The starting design is a 125-residue nanobody set against a bacterial helix-turn-helix domain protein. All structures and binding outcomes here come from computer prediction, not from measurement.

Target: MIKCHFSRILGEKKLKVAEVARETGINKNTLHRLYNETATRVELDVIEKLCKYLDVEIGELLEIQGTD

Starting nanobody: QVQLVESGGGLVQAGGSLRLSCAASGRTSSIKAVGWFRQAPGKEREFVAAINIRYGDTYYADSVKGRFTISRDNAKNTVYLQMNSLKPEDTAVYYCAALLEILGPISRPEVYNYWGQGTQVTVSS

Computed backbone of the complex, before any changes:
């Protein structure tokens, strides 16, 4: 399973989805789906923009989780 | 810890250009982003532009998009603001600022840890 850490990272960085959308130009609904972990697809350019804006590596944003 | 020095301000006629520099010294490896803000008399400080140091991605206030370009020279620890097509409303003291951690929007002055002393830009009509 791929865990998306977008909501946690935004909380740690004191950012709201609307602020990220405004500053990155990414569609707000796309960001809400990542935030709420309901996304099943994501464009590679969205991942690039988010990682650059948040100053994180891709592996910090998206993690392959093992079974526990 | 981090010191910032702005230069390149001055008097210029409307339609002209200026290039501001922000030289960083001290623990410059800790800087994640550099921003430019400006403050006109009687007004609050206003976001102008910012650049992510690692990735080079740039962010601009709507009022300067297409006219101003922020850039960096990491070897010189210097960030530049190229200001073209200057207007009288661009008249302000320009400040550079360094951000060590992303803790809020990059356009918010309160997230920046270190500030320069400012350089005056005056655009005559």
């Amino acid at each position: 399973m791929i865990k998306c850490h977008f909501s946690r990272i935004l909380g740690e960085k004191k950012l709201k989805v609307a602020e990220v959308a405004r500053e990155t130009g990414i569609n707000k609904n796309t960001l809400h789906r990542l935030y709420n972990e309901t996304a099943t697809r994501v464009e590679l350019d969205v991942i690039e923009k988010l990682c650059k804006y948040l100053d994180v590596e891709i592996g910090e944003l998206l993690e392959i989780q093992g079974t526990d | 810890q981090v010191q910032l020095v702005e230069s390149g301000g001055g008097l210029v006629q409307a339609g002209g250009s200026l290039r501001l520099s922000c030289a960083a010294s001290g623990r410059t490896s800790s800087i994640k982003a550099v921003g430019w803000f400006r403050q006109a008399p009687g007004k609050e400080r206003e976001f102008v532009a910012a650049i992510n140091i690692r990735y080079g991605d740039t962010y601009y206030a709507d009022s300067v998009k297409g006219r101003f370009t922020i850039s960096r020279d990491n070897a010189k620890n210097t960030v530049y603001l190229q200001m073209n097509s200057l207007k009288p409303e661009d008249t302000a003291v320009y400040y550079c600022a360094a951000l060590l951690e992303i803790l809020g929007p990059i356009s918010r002055p309160e997230v920046y840890n270190y500030w320069g002393q400012g350089t005056q830009v005056t655009v005559s009509s």

Numbering runs sequentially along each chain, with no antibody scheme. The nanobody's CDR3 lies along the target's K13, L15, E19 and E23. CDR2 meets target K52, Y53 and the loop from D55 to E57, while K32 of CDR1 forms a salt bridge with target D55. Each mutant is made from, and compared with, the best design so far, called the incumbent.

## Mutant 1: I106N

I106N is predicted to bind far more weakly. In CDR3, I106 hydrogen-bonds to target E23 through its backbone, and the mutant cannot be placed reliably. Asparagine retains that backbone, so the side chain probably matters too, perhaps through its hydrophobicity or shape.

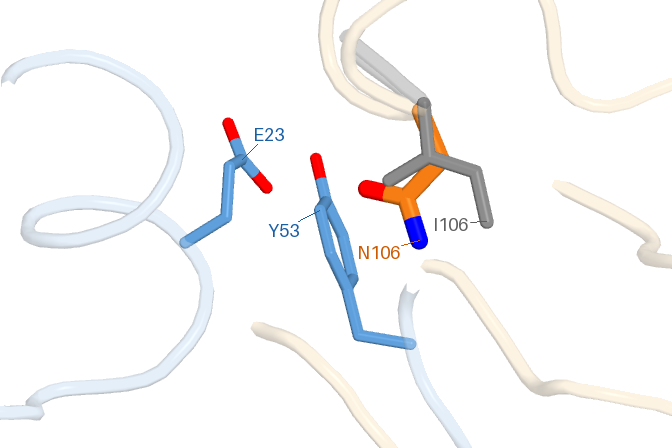
I106N near target E23 and Y53, with the old side chain gray, the new one orange and target residues blue. Dashes in these pictures mark polar contacts in a single prediction; some don't hold up in repeat predictions, and the text doesn't count them.

## Mutant 2: S107W

S107W comes out far behind in the prediction. This CDR3 serine hydrogen-bonds to target E23 through both backbone and side chain. Tryptophan yields no dependable binding mode, plausibly because it replaces a small hydroxyl donor with a bulky ring.

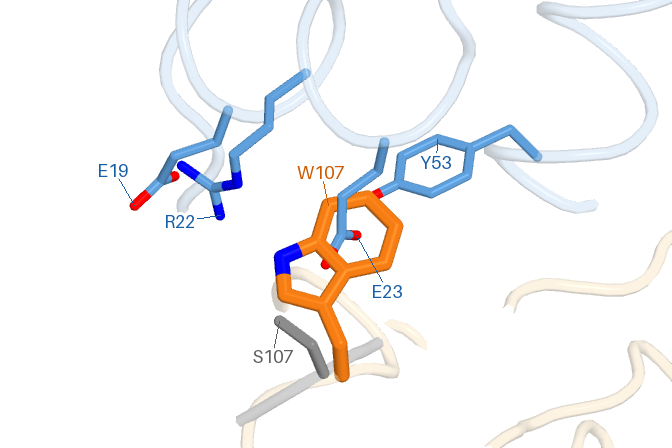
S107W laid onto the earlier pose, near target E19, R22, E23 and Y53.

## Mutant 3: G104I

G104I is predicted to be strongly deleterious. G104 brings the CDR3 backbone into a hydrogen bond with the backbone of target K13. The mutant's placement is uncertain, but so close an approach may leave little room for a side chain.

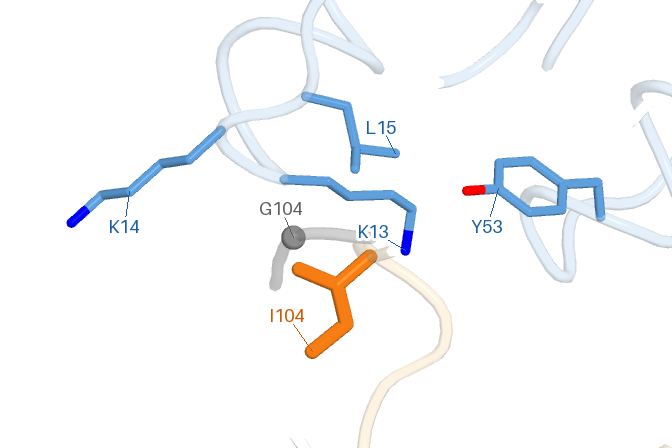
G104I beside target K13, K14, L15 and Y53.

## Mutant 4: Y59Q

With Y59Q, predicted binding is much weaker. Y59 of CDR2 rests against target Y53, and the glutamine version finds no convincing fit. A flexible amide is probably a poor substitute for a broad aromatic face.

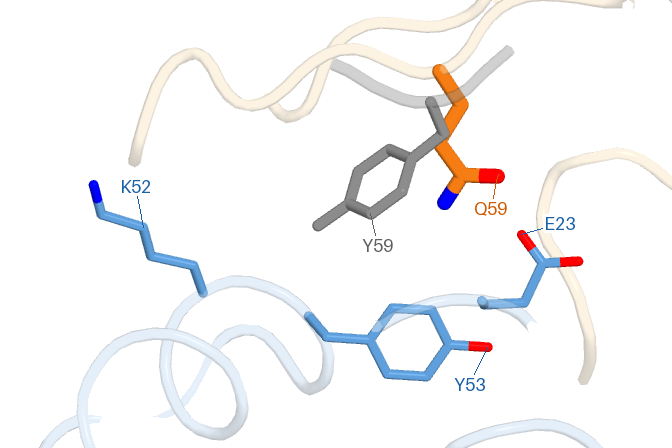
Y59Q near target E23, K52 and Y53.

## Mutant 5: R54P

The prediction puts R54P far behind. R54 in CDR2 forms salt bridges with target D55 and E57. Proline removes the charge and constrains the backbone, and either change could explain why the mutant has no trustworthy pose.

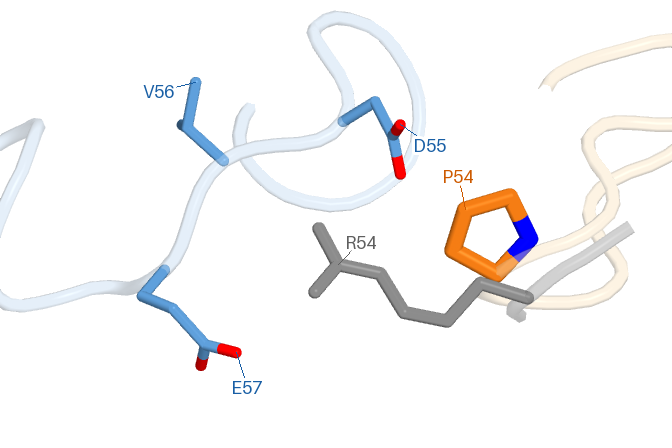
R54P laid onto the earlier pose, by target D55, V56 and E57.

## Mutant 6: R54L

R54L is also predicted to bind far more weakly, with its position on the target unresolved. Leucine spares the backbone proline's constraint but still cannot pair with target D55 and E57. Lost positive charge is the simplest reading of both results.

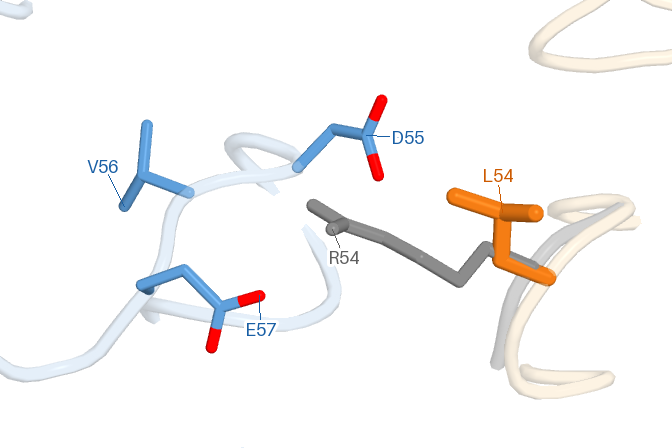
R54L laid onto the earlier pose, by target D55, V56 and E57.

## Mutant 7: P105T

P105T is predicted to be highly deleterious. The CDR3 proline nestles against target L15 and E19, whereas the threonine mutant has no clear docking position. The ring may both supply a nonpolar surface and hold the loop in shape.

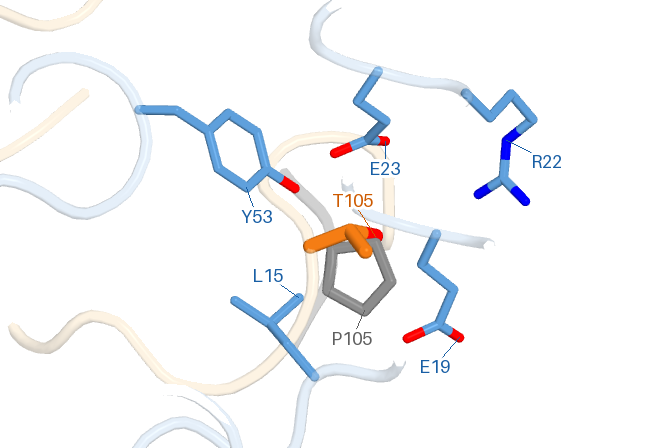
P105T laid onto the earlier pose, among target L15, E19, R22, E23 and Y53.

## Mutant 8: S107G

S107G comes out behind in the prediction, though less severely than S107W. Glycine cannot offer serine's side-chain hydrogen bond to target E23, and the pose is again uncertain. Smallness alone seems insufficient, which suggests that the hydroxyl contributes.

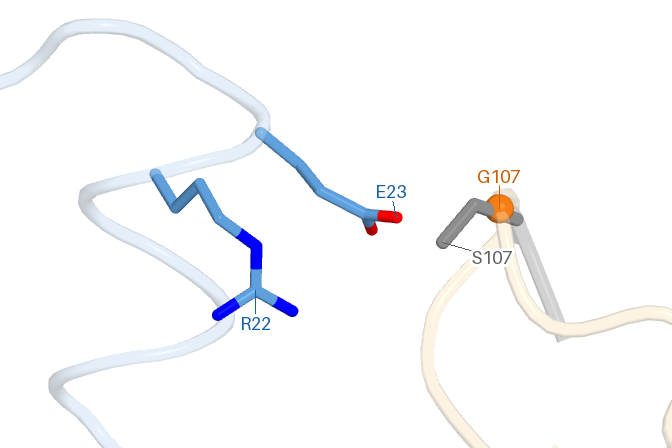
S107G beside target R22 and E23.

## Mutant 9: N52S

N52S is predicted to bind more tightly and becomes the incumbent. In CDR2, asparagine hydrogen-bonds to the backbone of target K52, while serine makes no lasting target contact. Binder R54 gains packing against target D55, but binder D57 loses its salt bridge to target K52. The smaller residue may let the loop settle differently, though these contacts do not clearly explain the gain.

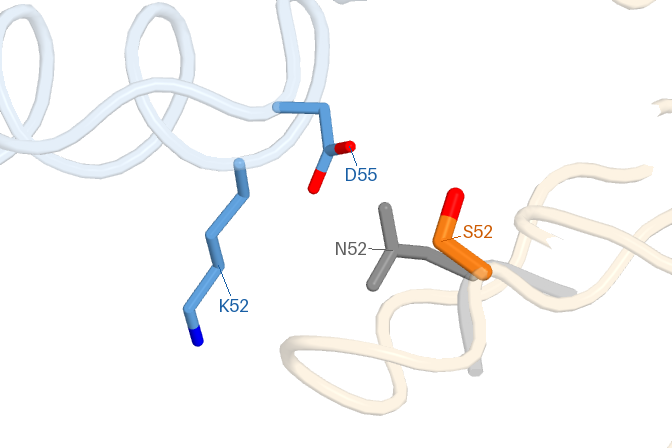
N52S near target K52 and D55.

## Mutant 10: Y55F

Y55F falls far behind the new incumbent in the prediction. Y55 of CDR2 lies against target K52 and hydrogen-bonds to the backbone of target V56. Phenylalanine lacks only the hydroxyl, yet gives no reliable pose, suggesting that this group helps seat the ring.

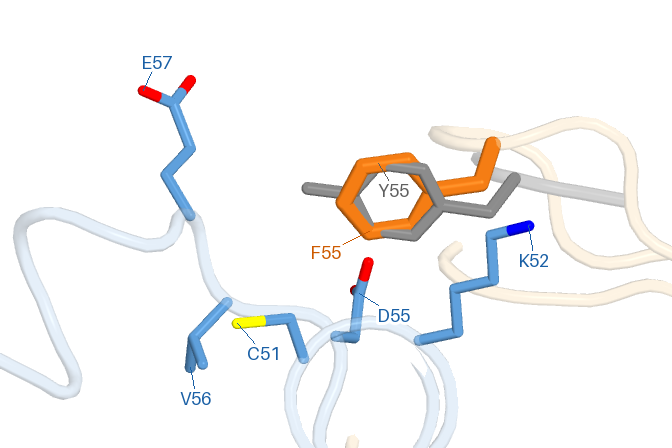
Y55F among target C51, K52, D55, V56 and E57.

## Mutant 11: I106L

I106L is predicted to bind much more weakly. Isoleucine's backbone bonds to target E23, and with leucine the complex is poorly defined. The two side chains are isomers, so this incumbent appears sensitive to shape as well as polarity.

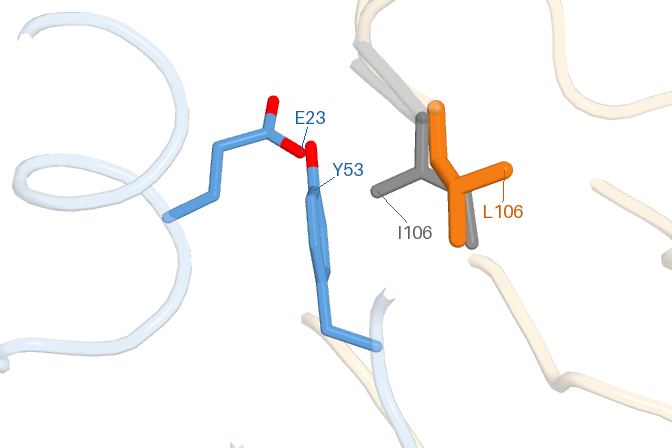
I106L near target E23 and Y53.

## Mutant 12: I106V

I106V is likewise predicted to be strongly deleterious, with no settled pose. Valine keeps isoleucine's branching next to the backbone but is a carbon shorter. It may fill the space too sparsely, since the backbone bond to target E23 cannot itself explain the preference.

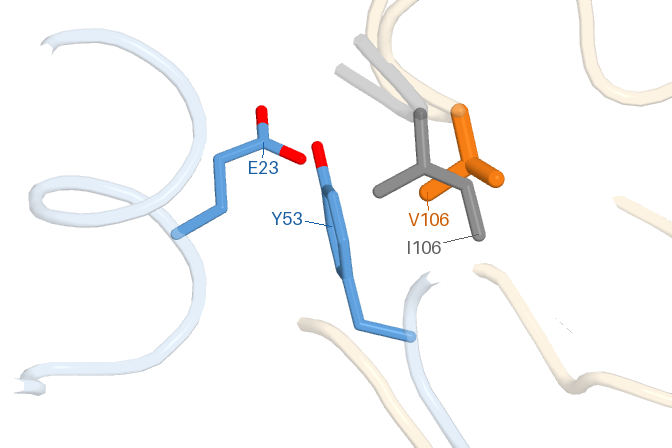
I106V near target E23 and Y53.

## Mutant 13: Y59S

Y59S ends up far behind in the prediction, its placement doubtful. Serine offers a hydroxyl but no ring to lay against target Y53. Alongside Y59Q, this points to the aromatic surface as tyrosine's likely contribution.

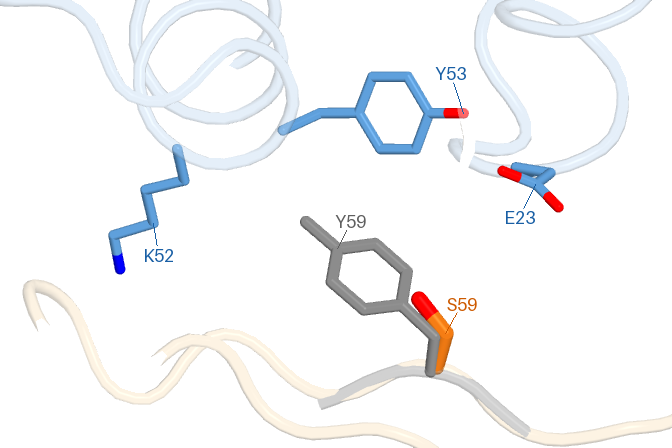
Y59S laid onto the earlier pose, near target E23, K52 and Y53.

## Mutant 14: A33R

A33R is predicted to be beneficial and joins N52S in the incumbent. The CDR1 alanine has no persistent target contact, whereas arginine hydrogen-bonds to the backbone of target K52 and Y53. These residues lie near the end of a helix, where exposed carbonyls generally welcome a positively charged donor.

There is a trade: binder R54 loses its packing and its hydrogen bond to the backbone of target D55, and binder Y55 loses its bond to target V56. The new anchor apparently outweighs these losses.

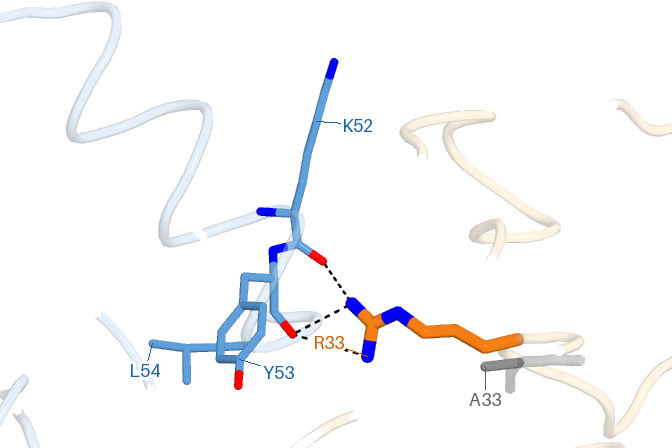
A33R by target K52, Y53 and L54.

## Mutant 15: I106L

Tried on the incumbent that now carries R33, I106L is predicted to be neutral and is not kept. Both side chains lie against target Y53, the backbone bond to target E23 survives, and leucine adds packing against E23. The same edit was very costly before, so the CDR1 anchor may make the interface more forgiving. An edit's effect depends on its background.

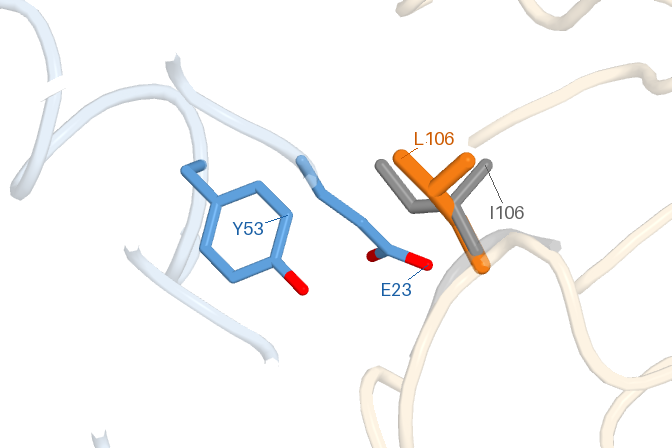
I106L beside target E23 and Y53.

## Mutant 16: K32R

Predicted binding tightens with K32R, which is carried forward. Arginine keeps the CDR1 lysine's salt bridge to target D55, though not its packing there. Meanwhile, binder R54 regains its packing and its bond to the backbone of target D55, and binder Y55 again bonds to target V56. Arginine's longer reach and broader charged group may let the neighboring CDR2 sit better.

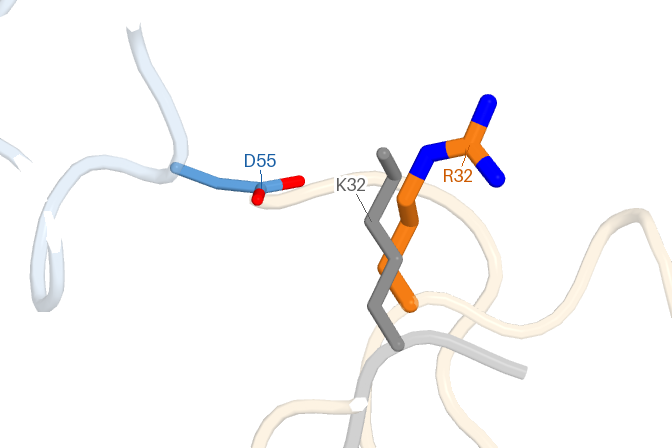
K32R beside target D55.

## Mutant 17: L100V

L100V leaves predicted binding about the same, so the incumbent stays. Neither leucine nor valine maintains contact with the target from this CDR3 position, which probably explains why a modest trim is tolerated.

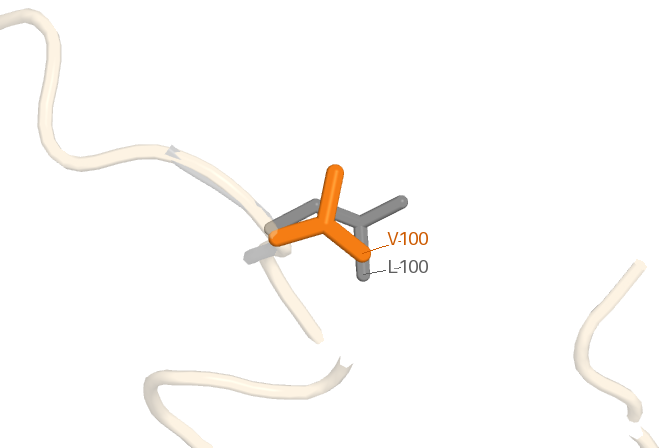
L100V, with no target residue close enough to be drawn.

## Mutant 18: G104F

G104F is predicted to bind far more weakly. Phenylalanine touches target K13, L15, Y53 and L54, but glycine's backbone hydrogen bond to K13 disappears. Binder I102 and L103 also lose their packing against K13, and P105 loses contact with L15. The ring seems to wedge CDR3 away, gaining contacts at its neighbors' expense, consistent with the crowding suspected for G104I.

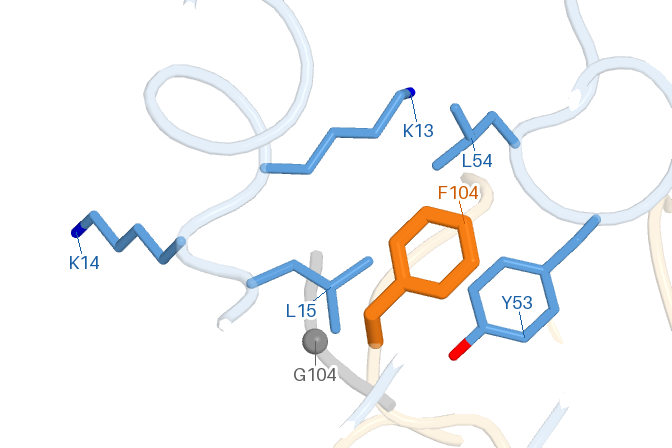
G104F among target K13, K14, L15, Y53 and L54.

## What the target wants

The best design overall is K32R+A33R+N52S, which comes out far ahead of the start in the prediction and has a confidently modelled interface.

Final nanobody: QVQLVESGGGLVQAGGSLRLSCAASGRTSSIRRVGWFRQAPGKEREFVAAISIRYGDTYYADSVKGRFTISRDNAKNTVYLQMNSLKPEDTAVYYCAALLEILGPISRPEVYNYWGQGTQVTVSS

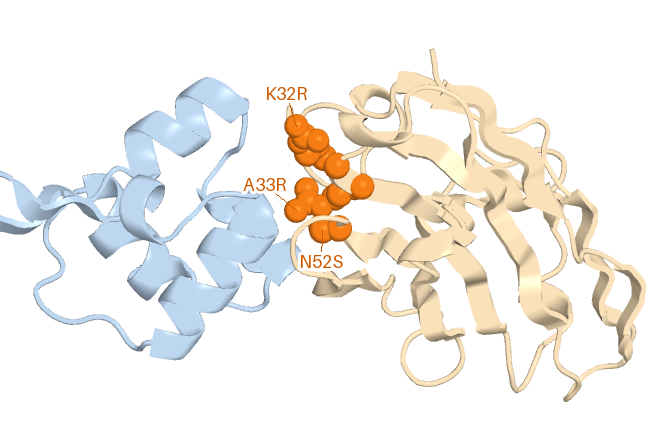
The final complex, with the target pale blue, the binder pale orange and the side chains that differ from the start as orange spheres.

Around the target's Y53 to E57 stretch, the predictions favor arginines on the binder: R32 pairs with D55, R54 pairs with D55 and E57, and R33 hydrogen-bonds to the Y53 backbone. They also favor tyrosine at binder positions 55 and 59, against target K52 and Y53 respectively, and serine over asparagine at binder position 52.

In CDR3, they favor the existing close fit: glycine at 104 against the backbone of target K13, proline at 105 against L15 and E19, and serine at 107 bonding to E23. Position 106 suits isoleucine, with leucine tolerated only in the background containing R33. Binder I102 and L103 lie against target K13, and R108 pairs with target E19, although none of these is tested by an edit.

The predictions argue against bulk at binder position 104, an uncharged residue at 54, a polar or shorter side chain at 106, and giving up the hydroxyl at 55 or 107 or the ring at 59 or 105.